# A helical minibinder for a DUF11 domain-containing protein

The target was a DUF11 domain-containing protein from Streptosporangiaceae. Its site combined a largely nonpolar strand surface with acidic loops and a neighboring helix.

Target sequence: MSHFATRLTAAAAAVVLGGALLAQSPAAAAATAPAVVAPAAATAAPQFKAVVYYQKHIRRGGYTTYKIKVTNKGYEGQAYALLAGSFPAGTRKIKVISKPRSITCGVEDRAFGCWIASLDNGDTTTMTVRAWLSPSKRGTYTAQFGVSYADSPDADVDELIDEMRFTKFKSKVV

Starting binder sequence: MSEEFIEFLKRRLGEEGYEEFMADARELKRRAKEEGDIKAMLKYIIKILKYIAEFLAEEAAKQ

A model of the two together, with the target as the first chain:
Amino acid sequence: MSHFATRLTAAAAAVVLGGALLAQSPAAAAATAPAVVAPAAATAAPQFKAVVYYQKHIRRGGYTTYKIKVTNKGYEGQAYALLAGSFPAGTRKIKVISKPRSITCGVEDRAFGCWIASLDNGDTTTMTVRAWLSPSKRGTYTAQFGVSYADSPDADVDELIDEMRFTKFKSKVV
Amino acid sequence: MSEEFIEFLKRRLGEEGYEEFMADARELKRRAKEEGDIKAMLKYIIKILKYIAEFLAEEAAKQ
């Protein structure tokens, strides 16, 4: 099982639902685009999926919100997930504003991490992260999120992070 | 860190394990702050977070 945890955390391609807003060219404020977080390198586990809904446009000096959904689509054993994100220079503050009690999150500087302690087969868990922009931030605002999966609560965090691949989610500051 | 959380870590890891854990955490934070190492920052956050989650679960079970 510990060997399997390593392979889960390096899971190969999750199903991609489409990385761009197809119907939302003018929907700067209301648009959400599901974009799949690439699974950790070296292991494919099509049984898991992580999707980020995010805004393509952010007002100057404003904030933006990322809704992150992680789903166990068929893995029958105990599953755990490590979700991490980082935000660019020009980020004033980050906060995990909504999450289930079973998820424990921490924030430091312009990064956050969340440990998802239970992700049973068929479960979807959702959390929301908000980032506030410096009034001086202009141009492209690029957030990065990554996810690694494990089948043990004792999984090696260093390994999970080392294997993690970060997917970029770009917004325009308007 | 609270004194209670430190005692939890020492029980969980042993005294030498606790000292090693704290040394690793300090180095990760140093790399994160001084070298802009994003993965070190994430390792720092998550390394502590797992034990905070275990500690809080233990505390909840006492109530």

All structures and binding effects described here were predicted by computation, and none was measured experimentally. Each trial was compared with the reference, the best design up to that point. Swaps were always in the 63-residue binder, and residues numbered above 63 belong to the target.

## Helix 2 and the adjoining helix 3

Trial 1 swapped K to Q at position 29 and K to L at position 33, leaving predicted binding essentially unchanged. Neither this variant nor the start could be placed reliably on the target, and the start remained the reference.

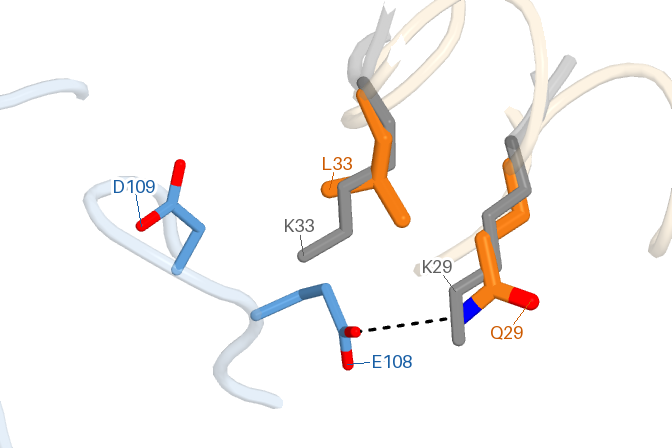
K to Q at position 29 and K to L at position 33, with old side chains gray, new ones orange and target E108 and D109 blue. Dashes in these pictures mark polar contacts in a single prediction; the text counts only contacts that most of the models share.

In trial 2, K to R at position 29 and L to W at position 42 weakened predicted binding. The binding geometry remained uncertain, so contacts offered no explanation.

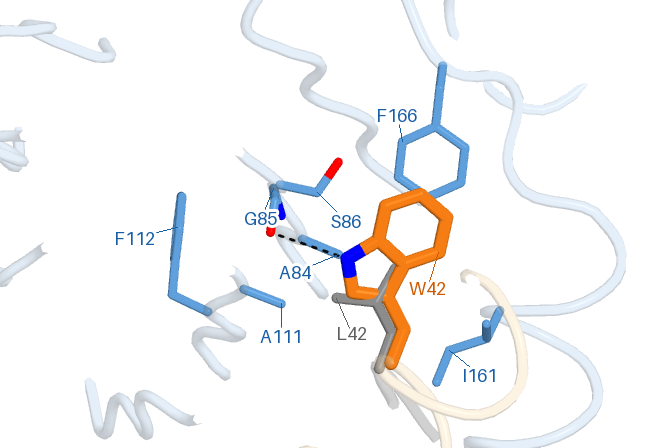
L to W at position 42, with target A84, I161 and F166.

Trial 3, K to R at position 50 and I to K at position 52, was expected to enhance affinity and became the reference. The binder now had a defined placement. R50 lay against target W115, D154 and V157 and hydrogen-bonded to the backbone of P153 and A155, while K52 made no persistent contact. Arginine's several hydrogen-bond donors may have anchored the loop, although either swap could have contributed.

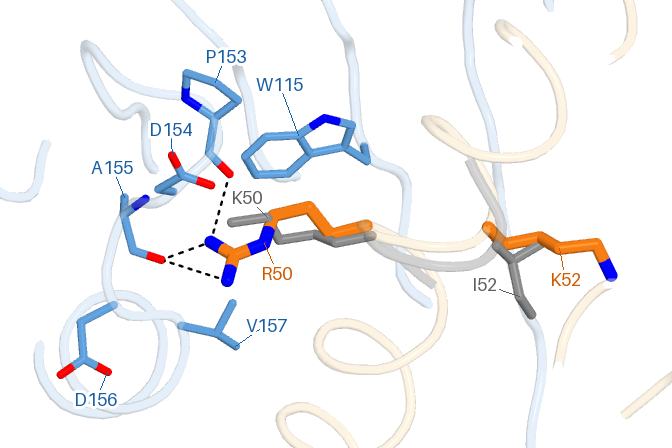
K to R at position 50 and I to K at position 52, with target W115, P153 and A155.

Trial 4 combined K to Y at position 29 with I to V at position 45, and predicted binding was stronger. Y29 only grazed target E108, where lysine had formed a salt bridge. V45 retained G106, E108 and F112 but lost A111. These losses did not explain the gain, though binder I38 and M41 newly reached target R110. Both swaps were carried forward.

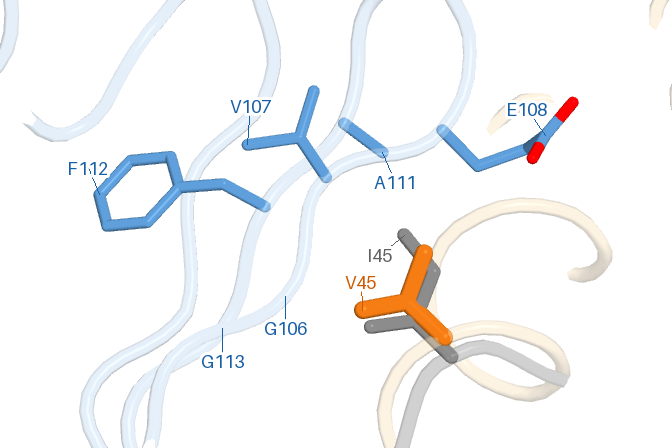
I to V at position 45, with target G106, A111 and F112.

## Helix 3 across the strands and acidic rim

In trial 5, L to K at position 42 and V to N at position 45 made predicted binding much weaker. L42 had rested on target G85, A111 and F166, beside the patch under V45. The variant had no reliable placement, plausibly because burying polar groups there was costly.

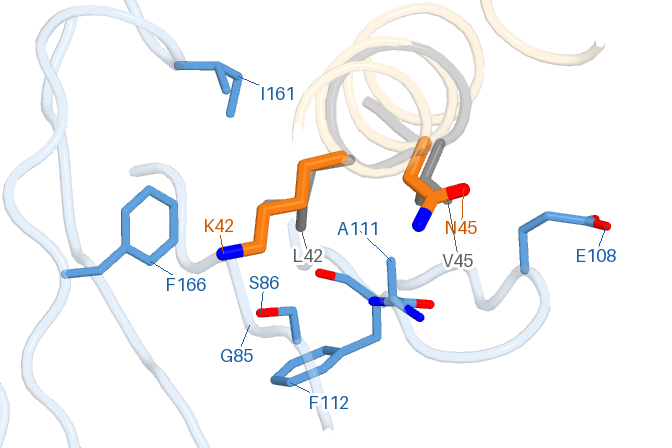
L to K at position 42 and V to N at position 45, overlaid on the earlier pose with target A111, F112 and F166.

Trial 6, K to R at position 43 and L to Q at position 56, was expected to reduce affinity greatly. Yet R43 preserved the salt bridges to target D158 and D162, and Q56, like leucine, merely brushed T104. Binder I38 and M41 lost some packing, but the contacts did not clearly account for so large a decline.

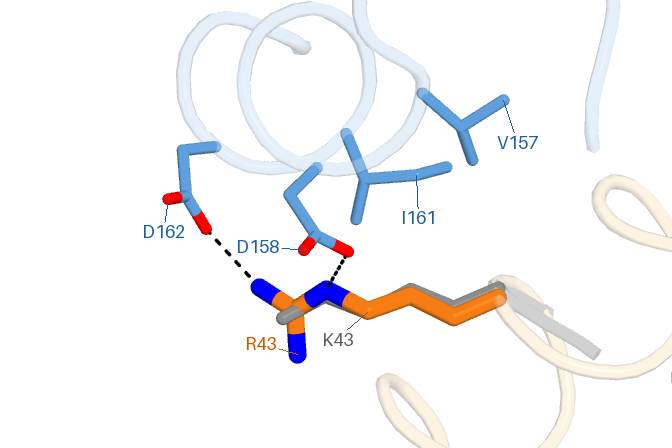
K to R at position 43, with target D158, I161 and D162.

Trial 7 swapped V to W at position 45 and R to Y at position 50. Predicted binding was far weaker, and no dependable geometry emerged. Tryptophan may have been too bulky for valine's place near target G106, and tyrosine could not reproduce R50's salt bridge to D154.

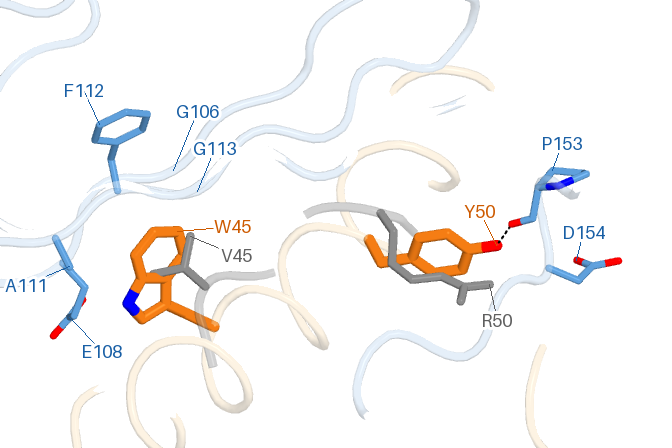
V to W at position 45 and R to Y at position 50, with target G106, F112 and D154.

With L to N at position 49 and A to L at position 53, trial 8 gave weaker predicted binding. L49 had covered target T104, C105 and G113 through W115. In the shifted complex, N49 instead met G106 and hydrogen-bonded to E108, while L53 lost alanine's contact with W115. The new bond apparently did not repay the lost packing.

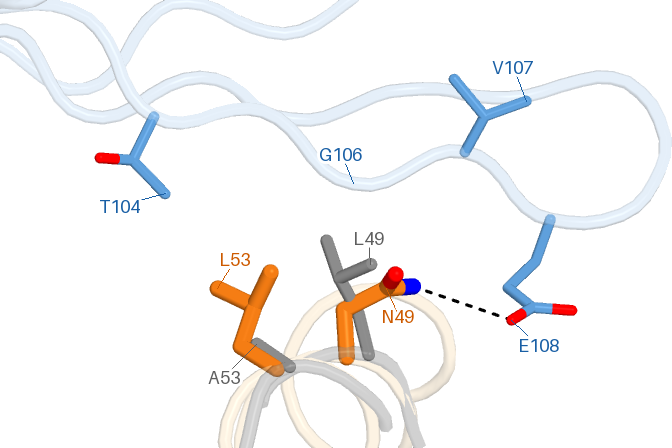
L to N at position 49 and A to L at position 53, with target T104 and E108 and the old binder overlaid on the new pose.

Trial 9 paired Y to N at position 44 with V to K at position 45 and was expected to reduce affinity sharply. Both original residues had touched target E108, but the variant could not be placed with confidence. Despite that nearby acid, position 45 seemed to need nonpolar packing more than a positive charge.

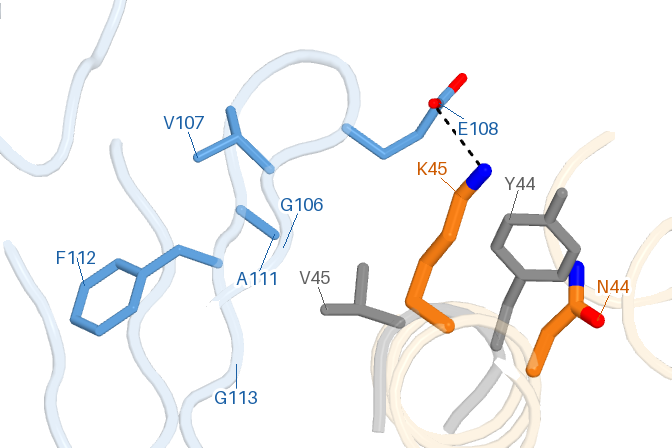
Y to N at position 44 and V to K at position 45, with target E108 and F112.

In trial 10, R to N at position 12 and I to W at position 46 weakened predicted binding. N12 lost arginine's salt bridge to target D154. W46 kept V157 but exchanged L82 and G113 for W115, and the binder shifted, perhaps to accommodate the large ring.

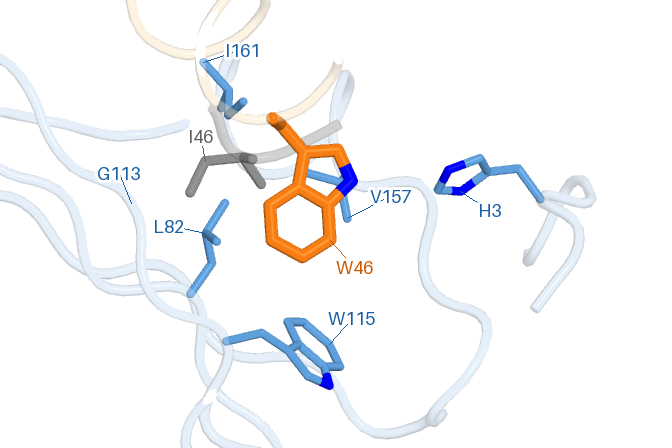
I to W at position 46, with target L82, W115 and V157.

Trial 11 swapped V to I at position 45 and L to V at position 49. Predicted binding was much stronger, and this variant became the reference. Isoleucine, the starting residue at 45, added target A111 and G113 to valine's contacts. V49 gave up G113 but kept T104, C105, C114 and W115. Enlarging one side chain while shrinking another a helical turn away may have improved the fit, though their effects were not separated.

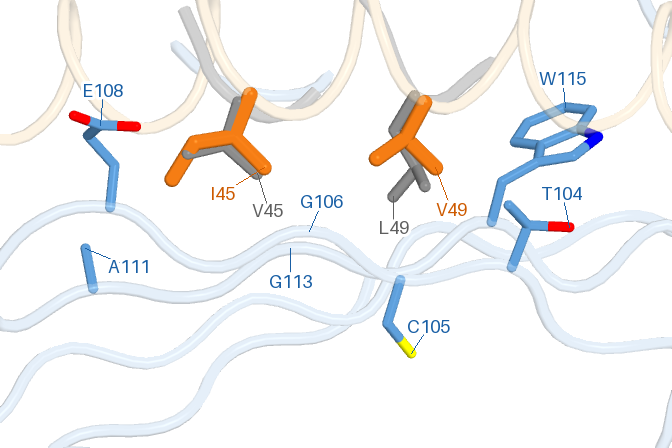
V to I at position 45 and L to V at position 49, with target A111, G113 and W115.

Trial 12, L to V at position 42 and I to T at position 45, was expected to reduce affinity greatly. L42 had reached target A84, I161 and F166, and I45 had spanned the strands around G106 and F112. Placement became uncertain, suggesting that the smaller replacements offered too little nonpolar surface.

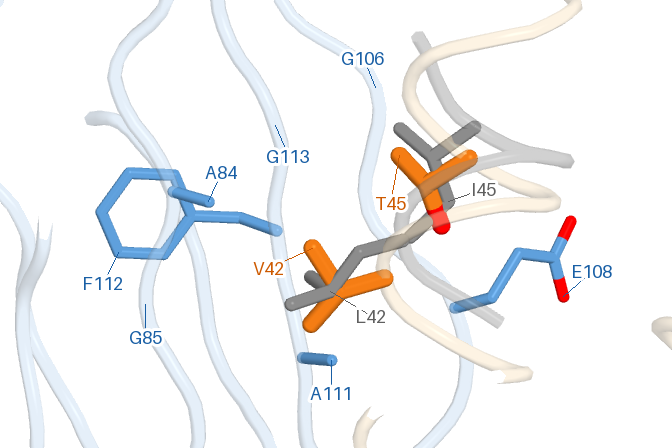
L to V at position 42 and I to T at position 45, with target A84, G106 and F112.

## The target's loop, helix and nearby strands

In trial 13, R to N at position 50 and A to F at position 53 left predicted binding far weaker. N50 only skimmed target W115 and V157, probably being too short to keep arginine's hydrogen bonds to the loop. F53 met A117, whereas alanine had met T104.

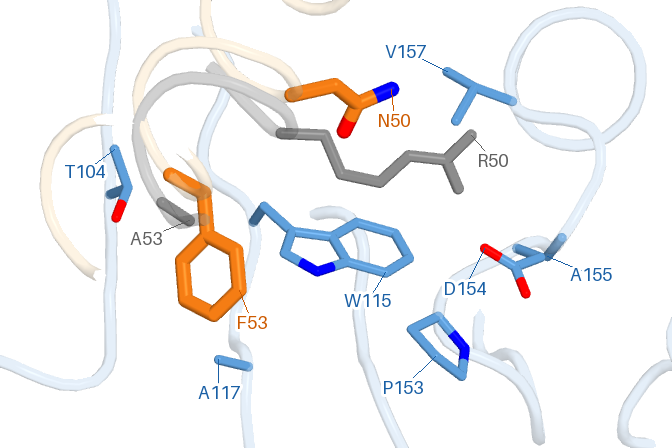
R to N at position 50 and A to F at position 53, with target W115, A117 and P153.

Trial 14 combined I to K at position 46 with V to I at position 49, and predicted binding was much weaker. In a shifted complex, K46 formed a salt bridge with target D158 but left L82, G113 and C114. I49 retained only C105. An added charge pair seemed a poor substitute for this packing.

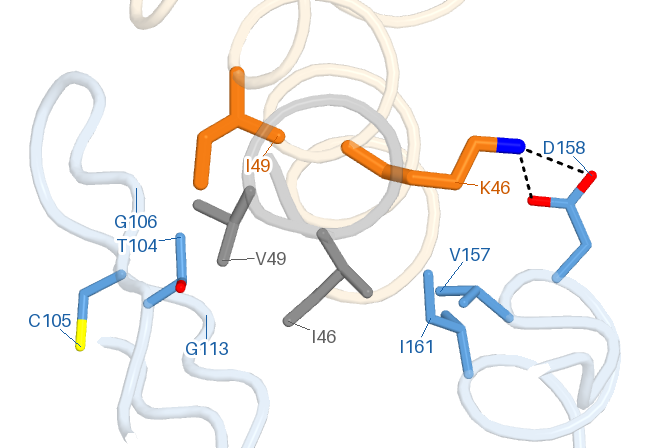
I to K at position 46 and V to I at position 49, with target C105, G113 and D158.

Swapping R to E at position 50 and A to G at position 53 in trial 15 was expected to reduce affinity sharply. The binder adopted a different orientation, with E50 near the like-charged target D109 and the G53 backbone hydrogen-bonded to Q144. Repulsion from D154 may have disfavored the former arrangement, and glycine may have loosened the helix.

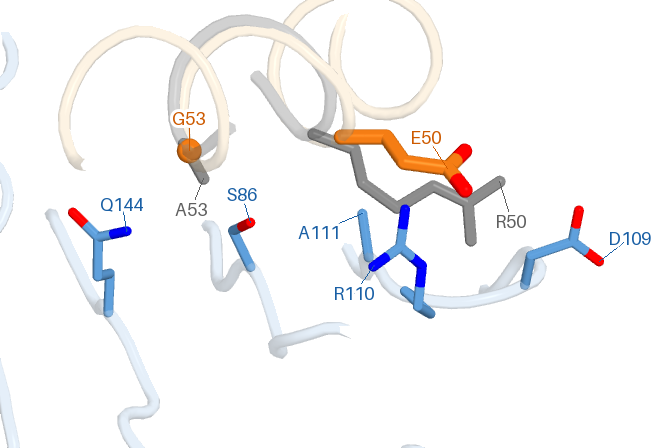
R to E at position 50 and A to G at position 53, with target D109 and Q144 and the old binder overlaid on the new pose.

Trial 16, I to H at position 38 and I to L at position 45, gave weaker predicted binding. The binder sat differently: position 38 moved from target S86 to W115, and L45 lay against L82, A84, G113 and I161, away from G106 and F112. Side-chain branching may have mattered, but histidine could equally have caused the rearrangement.

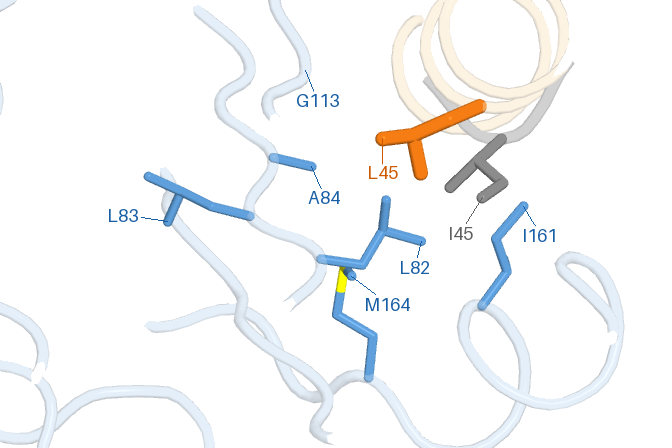
I to L at position 45, with target L82, A84 and I161 and the old binder overlaid on the new pose.

In trial 17, K to N at position 39 and I to L at position 46 made predicted binding far weaker. N39 lost lysine's packing against the target helix and its hydrogen bond to the D162 backbone. L46 kept the strand contacts but traded V157 for I161. Either change may have loosened the hold on that helix.

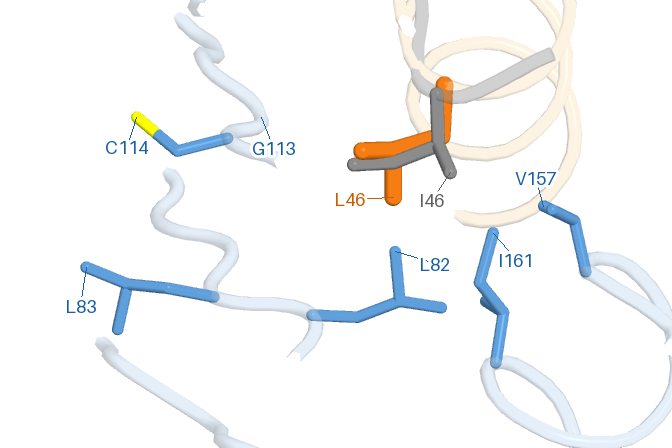
I to L at position 46, with target L82, V157 and I161.

Trial 18 swapped R to P at position 12 and K to T at position 47, which was expected to reduce affinity greatly. T47 lost lysine's contact with target V157 and its salt bridge to D158. R12 had only brushed D154, so any harm from proline more likely came from disturbing binder helix 1.

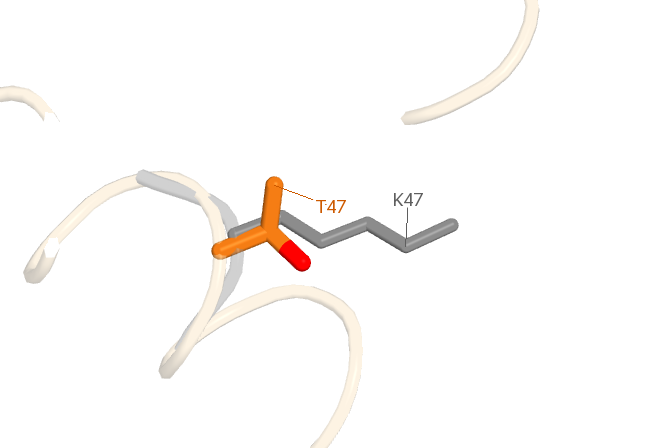
K to T at position 47, with the old binder overlaid on the new pose and no target residue near enough to draw.

## The interface as a whole

The best design came from trial 11, with much stronger predicted binding than the start. It differed from the start by carrying Y29, V49, R50 and K52.

Final binder sequence: MSEEFIEFLKRRLGEEGYEEFMADARELYRRAKEEGDIKAMLKYIIKIVRYKAEFLAEEAAKQ

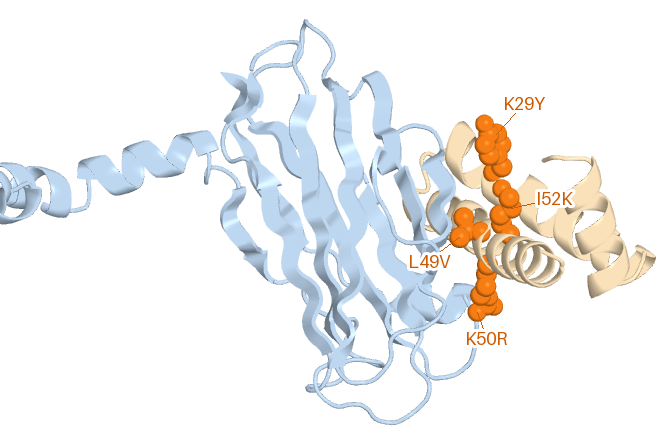
The final complex, with the target pale blue, the binder pale orange and side chains that differ from the start as orange spheres.

Because swaps came in pairs, preferences at single positions remained inferences. The predictions favored a nonpolar ridge on binder helix 3, with L42, I45, I46 and V49 fitted to the target's strands and a small A53 beside target T104. Along the acidic rim they favored long, positive side chains: R50 to reach the loop backbone, and K39, K43 and K47 to meet the target helix.

The predictions disfavored variants that put polar, charged or bulky aromatic residues into the ridge, or that shortened the rim side chains or reversed their charge. Even variants exchanging leucine and isoleucine fared worse, suggesting that this target required a matching shape as well as a nonpolar surface.